# Nanobody substitutions against a Weissella IrrE N-terminal-like domain-containing protein

Target sequence: MIPNNLEEVEALLDMKIYQAGIQLFEDEWESDDPDVAFRTNDDEYLIIMNTNFKTPYTRVHRKAHEFSHTLYSDIQHGEAYHFSPYLRNKDEVVANHGGIKILTEIIYHEMPLEERDWMKFMDVMNLPIEYESIVQECVRTA

Starting nanobody, numbered sequentially along the chain: QVQLVESGGGLVQAGGSLRLSCAASGSLSGMPFVGWYRQAPGKQRELVAAIFKSGTINYADSVKGRFTLSRDNAKNTVYLQMNSLKPEDTAVYYCNVMDKRAYWGQGTQVTVSS

Predicted complex (target, then binder):
């Protein structure tokens, strides 16, 4: 059962980010400034979460999305990606899919399939219907 | 395009001080991340200190209380005041600015003799 309190999920996510050698920071920017992932050199990345970002998406989802950029997206050397929840281009499709995959693995990897509730995941993460197929797939295969 | 020119490195005895400067060719105001990295021989490059867009400053644990990062936006310059230097601080120090891209200086050598 997915917990209503996402603090434990976020703590496990933070541990994965640390274990990957990625620097994770927080800063307070303007409310419309998105979170960002940077590639600083070949194997060095950092993530900056905007604590004032006004968005309907949960912080844990936004963080997993940025982490997914460092793992699955082809960030050019010395480039950055900003958080974007929409499926407009291949890099954001990959990041959104990868972020959901990371979170479902954290939550469900030891849970029997019949106990995995993808609709509850959607609700707890406050995800729009556009995510439905990605979530169903990631929950099933976690 | 931001060009970064570092200065202030050199040889100093343990316990001494150095002040590193990084002059930028453009505005540093509003940059998400401005700071210093260092790389010692045989070690991975590590973050030393950074100032974020909000003005918040982060220091590596190994330099807290000894190093002070500051920024002069009117001069487009960031400074690293390094006090109580130790031989372990010996490294090439790199200025770094992040915007939509990462910009790096050429590096300045700091050598701390025992």
């Amino acid at each position: 059962m997915i917990p209503n309190n996402l603090e434990e999920v976020e703590a496990l996510l933070d541990m994965k980010i640390y274990q990957a050698g990625i620097q994770l920071f927080e800063d307070e920017w303007e409310s419309d400034d998105p979170d960002v992932a940077f590639r600083t050199n070949d194997d060095e990345y950092l993530i900056i979460m905007n604590t004032n970002f006004k968005t309907p998406y949960t912080r844990v989802h936004r963080k997993a999305h940025e982490f997914s950029h460092t793992l699955y997206s082809d960030i050019q050397h010395g480039e950055a990606y900003h958080f974007s929840p929409y499926l407009r281009n291949k890099d954001e499709v990959v990041a959104n899919h990868g972020g959901i995959k990371i979170l479902t693995e954290i939550i469900y990897h030891e849970m029997p399939l019949e106990e995995r509730d993808w609709m509850k995941f959607m609700d707890v993460m406050n995800l729009p219907i556009e995510y439905e197929s990605i979530v169903q797939e990631c929950v099933r295969t976690a | 395009q931001v060009q970064l020119v570092e200065s202030g490195g050199g040889l100093v005895q343990a316990g001494g001080s150095l002040r590193l400067s990084c002059a930028a060719s453009g505005s540093l105001s509003g940059m998400p991340f401005v700071g210093w990295y260092r790389q010692a021989p045989g070690k991975q490059r590590e973050l030393v200190a950074a100032i974020f867009k909000s003005g918040t400053i982060n220091y590596a644990d190994s330099v807290k209380g000894r190093f002070t990062l500051s920024r002069d936006n009117a001069k487009n310059t960031v400074y690293l005041q390094m006090n109580s230097l130790k031989p372990e601080d010996t490294a090439v120090y790199y200025c770094n600015v992040m915007d939509k891209r990462a910009y790096w200086g050429q590096g300045t050598q700091v050598t701390v003799s025992s």

All structures and binding outcomes here are computed predictions, and none comes from an experiment.

## CDR3 beside target G78

The first mutant, A102E, is predicted to bind far worse than the starting nanobody. Binder A102 rests against target G78, and their backbones share a hydrogen bond. With glutamate, the complex cannot be modelled reliably. A long, charged side chain may not suit such a close approach, and the starting sequence remains the working design.

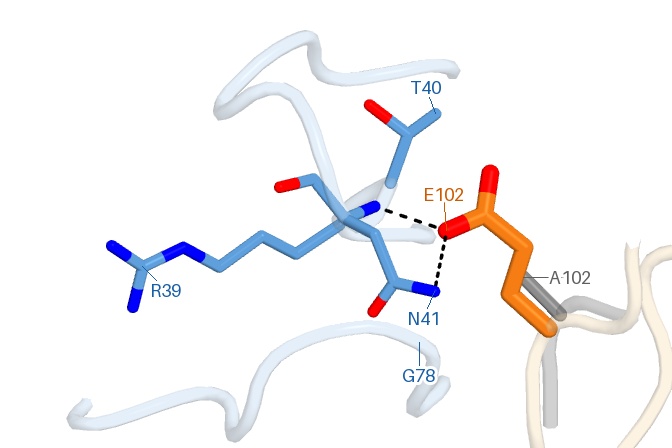
A102E near target T40, N41 and G78, with the old side chain gray, the new one orange and target residues blue. Throughout, dashed lines are the polar contacts of just the one model drawn; only those that persist from model to model count as bonds in the text.

## The CDR loops on the target's strands

P32I/F52L is predicted to bind better and becomes the working design. In CDR1, I32 keeps proline's contacts with target W29 and F38. In CDR2, L52 still meets target F25 and D27 but no longer reaches I48. Binder F33 also loses target I48, while binder Y37 and K53 lose their polar links to target Q23 and D33. The aliphatic pair may fit this aromatic surface better, though the contacts do not explain the gain.

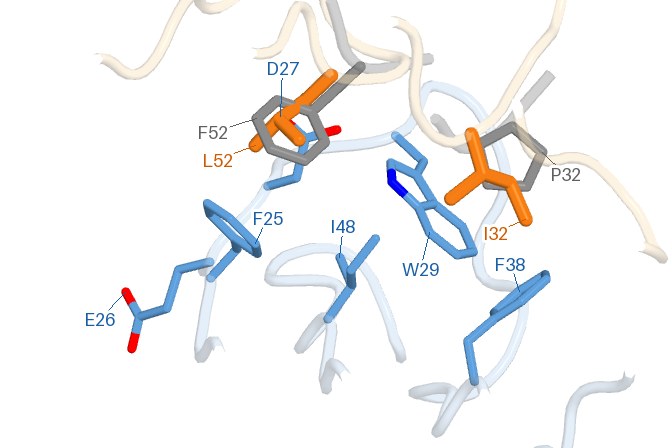
P32I and F52L among target F25, D27, W29, F38 and I48.

With S29A/S54G/I57T/M98K, predicted affinity rises, and all four substitutions are kept. Binder positions 29 and 57 make no lasting target contact before or after. G54 gives up serine's side-chain hydrogen bond to target D27 but retains the backbone one, and binder T56 gains bonds to target E26 and D27. Glycine may let CDR2 settle against this strand, although its effect is not isolated. Binder K98 lies along target F38, T40 and L46, as methionine does.

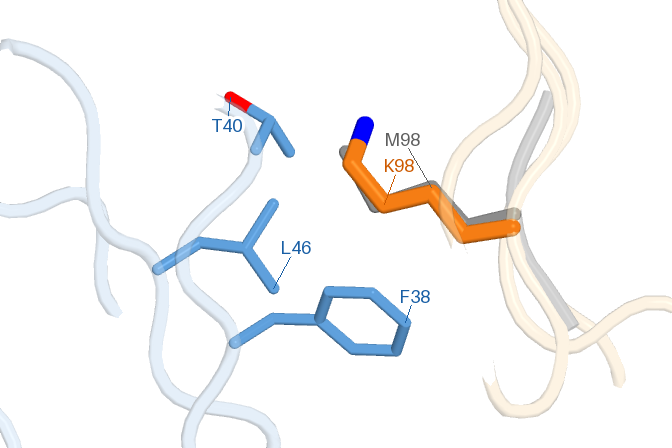
M98K beside target F38, T40 and L46.

## CDR3 between target F38 and G78

K100T outperforms the working design in silico and is carried forward. Lysine only grazes target F38, whereas threonine sits against the ring and hydrogen-bonds to the backbone of target G78. Its methyl and hydroxyl groups plausibly suit a site that is part hydrophobic, part polar. In the binder framework, Y37 regains target Q23, and L47 meets target F25.

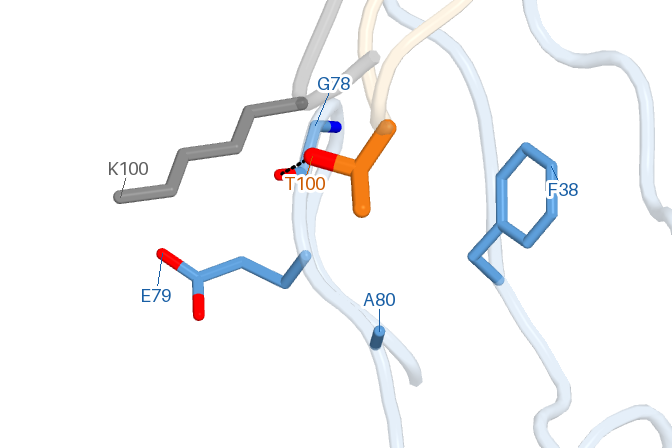
K100T near target F38 and G78, with the old binder overlaid on the new pose.

D99E/R101P is predicted to be strongly deleterious. Binder E99 engages target F38 more fully than aspartate and makes a backbone hydrogen bond to target N41, but P101 loses arginine's contact with that asparagine. Farther away, binder I32, Y37 and L47 let go of target I48, Q23 and F25, respectively. A reshaped CDR3 may be gaining local contacts at the expense of the wider interface.

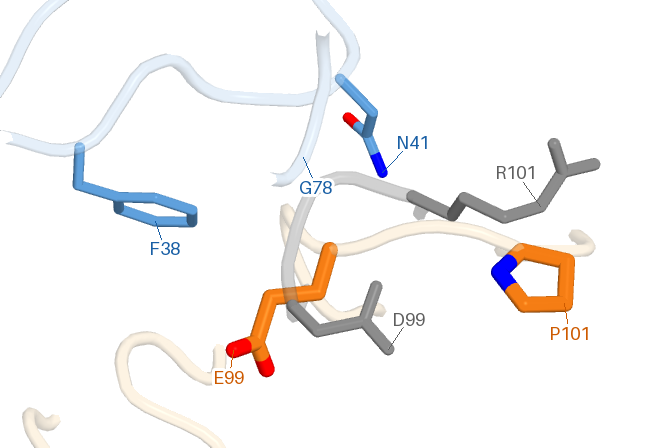
D99E and R101P near target F38, N41 and G78, with the old binder overlaid on the new pose.

## The CDR2 turn and the CDR3 tip

G54R/T100N is expected to hurt badly. In the working design, the G54 backbone bonds to target D27, and T100 bridges target F38 and G78. The mutant has no dependable bound structure. Arginine could crowd the turn, and asparagine lacks threonine's methyl group, but neither explanation can be confirmed.

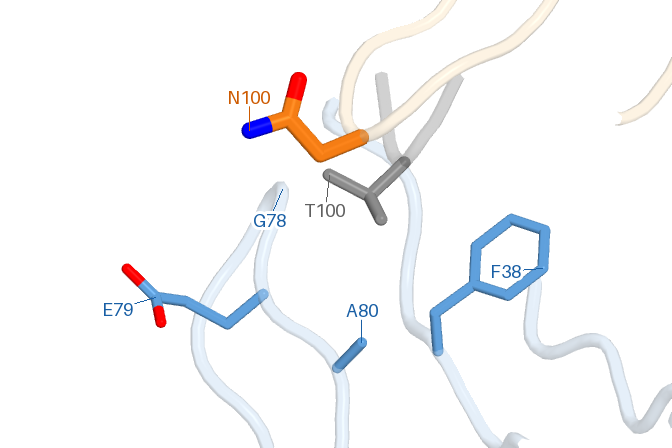
T100N near target F38 and G78, with the mutant superimposed on the earlier pose.

For G54N/T100A, predicted affinity falls steeply. Again no credible complex emerges to compare with the old contacts. Alanine cannot supply threonine's side-chain hydrogen bond to target G78, and the turn beside target D27 may need glycine's small size or flexibility. Either substitution could be responsible.

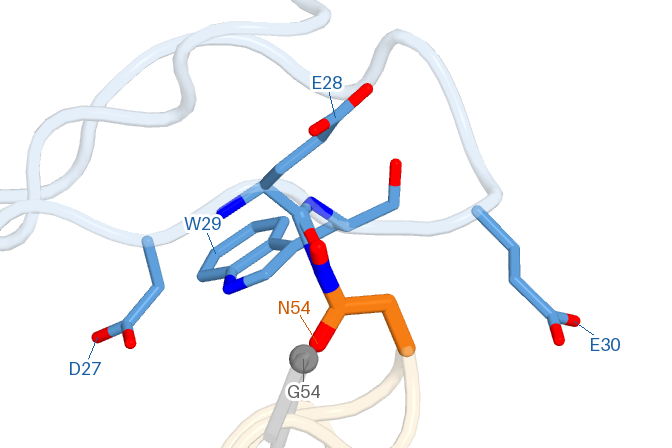
G54N beside target D27, E28 and W29.

R101K is predicted to be neutral, so the working design keeps arginine. The binder side chain trades a contact with target N41 for one with target G78. Both residues are long, flexible and positive, which may make the exchange easy to accommodate.

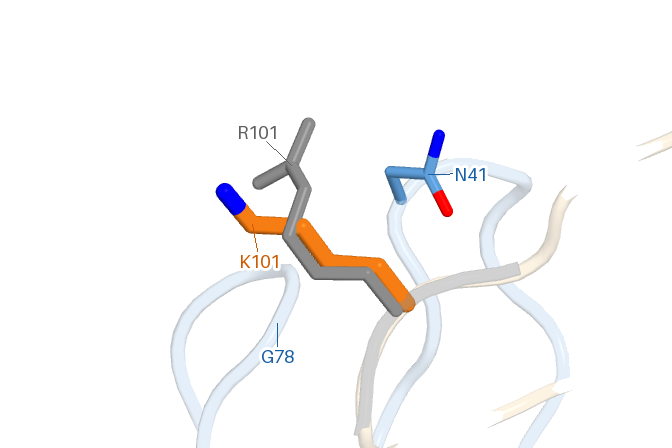
R101K with target N41 and G78.

## The surface around target F25, D27 and F38

L52F/D99G underperforms by a wide margin in silico. The binder shifts on the target, with F52 meeting target F38 and I48 in place of leucine's partners, F25 and D27. G99 loses aspartate's faint contact with target F38, and binder I32, F33 and Y37 also shed contacts. The larger ring, a looser CDR3 or both may drive the movement.

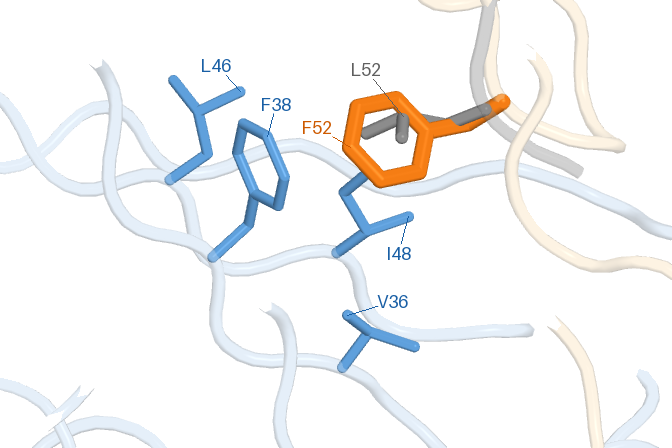
L52F near target F38, L46 and I48, with the old binder overlaid on the new pose.

The mutant I32L/L52R/G55N/T100I is predicted to bind much worse. Binder L32 adds target W29, R52 forms a salt bridge with target D27, and I100 spreads over target F38 and G78 to A80 without threonine's hydrogen bond. However, N55 loses glycine's light touch on target D27, and the backbones of binder K53, G54 and T56 all stop bonding to that residue. The new salt bridge seems a poor replacement for this network.

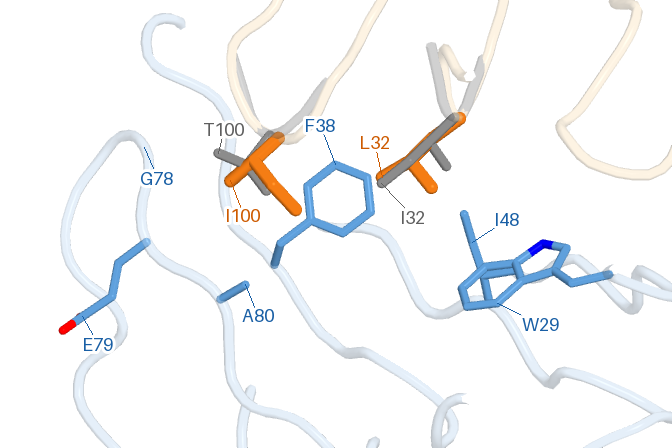
T100I and I32L among target W29, F38, I48 and G78 to A80.

I32P/L52I brings a large drop in predicted affinity. Beforehand, binder I32 contacts target F38 and I48, and L52 contacts target F25 and D27; afterwards, the binder's placement is uncertain. Since the starting nanobody docks with proline at 32, suspicion falls partly on I52, which branches closer to the backbone than leucine, but it is not tested alone.

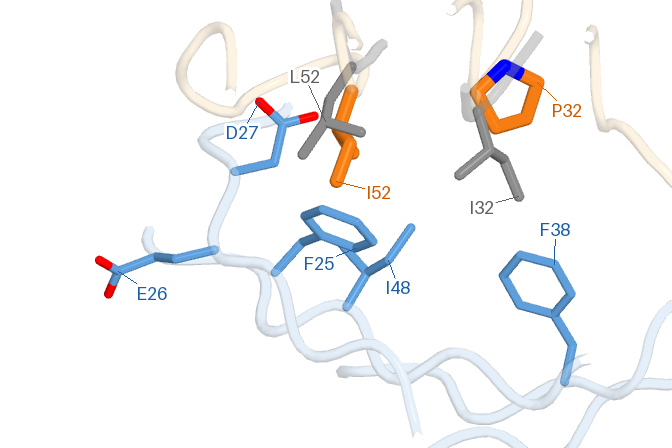
I32P and L52I near target F25, D27, F38 and I48, with the mutant superimposed on the earlier pose.

## The edges at target W29 and G78

K53A/T100E is predicted to be deleterious. Binder A53 keeps the backbone bond to target D27 but loses lysine's contact with target W29. E100 only skims target R39, T40 and G78, giving up threonine's hydrogen bond and its contact with target F38. A carboxylate may be poorly suited to a site near that ring and the acidic target E79.

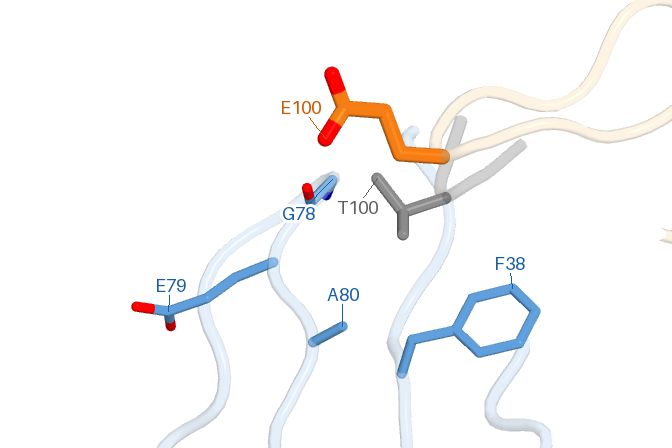
T100E beside target F38, G78, E79 and A80.

K53S/R101L leaves predicted affinity about level and is not adopted. Binder S53 likewise loses target W29 while holding D27 through its backbone, and L101 touches target G78 as well as arginine's partner, N41. Neither positive charge appears essential, which suggests that T100E is the costlier part of the previous mutant.

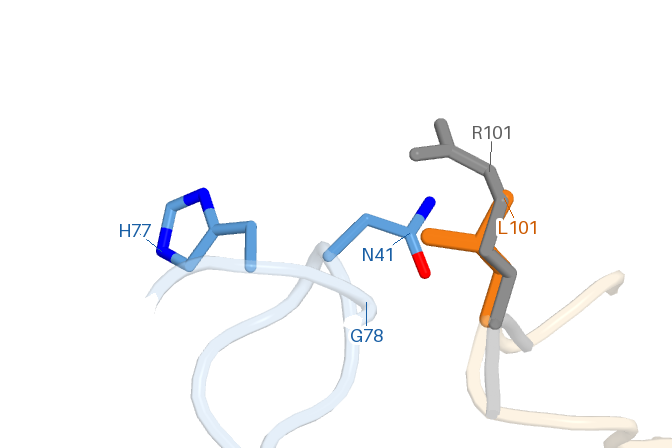
R101L beside target N41, H77 and G78.

## CDR1 and its neighbouring loops

F33K/G54A/D99N/R101P is expected to hurt severely. No trustworthy pose remains to show what becomes of the old contacts with target F25, D27, F38 and N41, respectively. Lysine brings charge to a hydrophobic patch, while alanine and proline restrict their loops, so several causes are plausible.

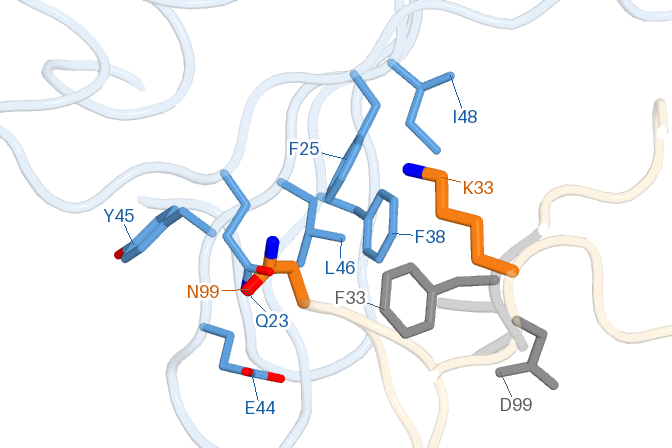
F33K and D99N near target F25, F38 and L46, with the mutant superimposed on the earlier pose.

In silico, F33Y/L52V/K53G/R101K greatly underperforms the working design. Its binding geometry is unresolved. R101K is predicted to be neutral alone, which points toward the other substitutions, at positions that otherwise cover target F25, D27 and W29. Tyrosine adds a hydroxyl, valine shortens the reach and glycine may loosen CDR2.

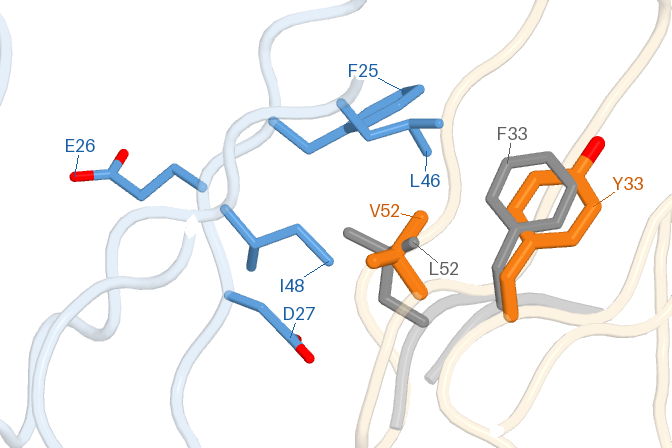
L52V and F33Y near target F25, D27 and I48, with the mutant superimposed on the earlier pose.

D99P/R101Y is predicted to bind far worse. In the working design, D99 brushes target F38 and R101 leans on target N41, but the mutant cannot be placed with any certainty. Because position 101 accepts lysine and leucine, proline's constraint on the backbone at 99 is a reasonable suspect, though tyrosine's bulk could also matter.

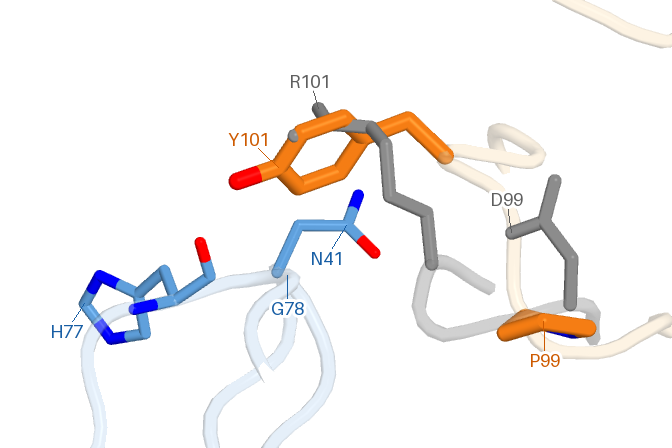
D99P and R101Y near target N41, H77 and G78, with the mutant superimposed on the earlier pose.

I32L/N58I is predicted to be beneficial and joins the working design. Binder L32 stays on target F38 and exchanges target I48 for W29. Binder position 58 contacts target F25 both before and after, but isoleucine offers the ring a nonpolar surface in place of an amide. Better hydrophobic matching at either site could account for the gain.

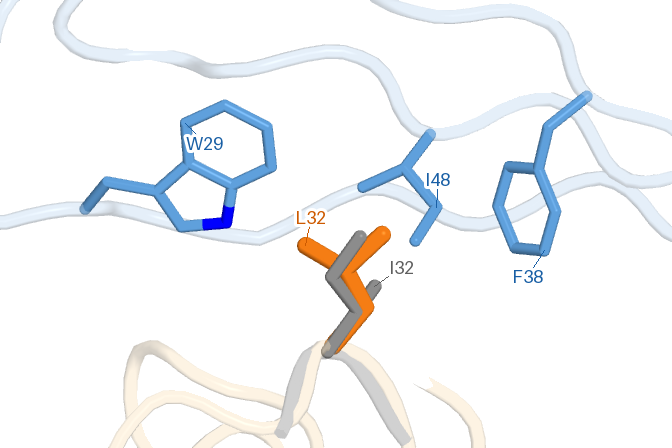
I32L among target W29, F38 and I48.

## The whole interface

The best design carries S29A/P32L/F52L/S54G/I57T/N58I/M98K/K100T. It is predicted to bind far better than the starting nanobody, and its interface is modelled with confidence.

Final sequence: QVQLVESGGGLVQAGGSLRLSCAASGSLAGMLFVGWYRQAPGKQRELVAAILKGGTTIYADSVKGRFTLSRDNAKNTVYLQMNSLKPEDTAVYYCNVKDTRAYWGQGTQVTVSS

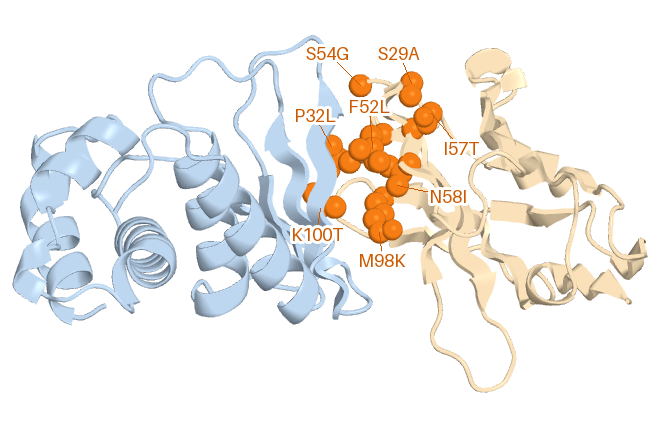
The final complex, with the target pale blue, the binder pale orange and side chains that differ from the start as orange spheres.

The predictions favor hydrophobic cover for the target's aromatic residues: leucine at binder position 32 against target W29 and F38, and binder F33, L47, L52 and I58 around target F25. They also favor a CDR2 turn that holds target D27 through the backbones of binder 53, 54 and 56, with glycine at 54 and a threonine hydroxyl at 56.

In CDR3, the favored side chains combine nonpolar and polar parts. Binder K98 lays its stem across target F38, T40 and L46 and, in the final model, forms a salt bridge with target E44. Binder T100 joins target F38 to the G78 backbone. Binder positions 53 and 101 tolerate some variety.

The predictions disfavor glutamate at binder position 102. Mutants that replace binder F33, L52, G54, D99 or T100, or put proline into CDR3, also fare poorly, although each carries several substitutions, so individual blame is uncertain. Extra local contacts are not expected to help when they disturb the hydrogen bonds to target D27 or the wider hydrophobic fit.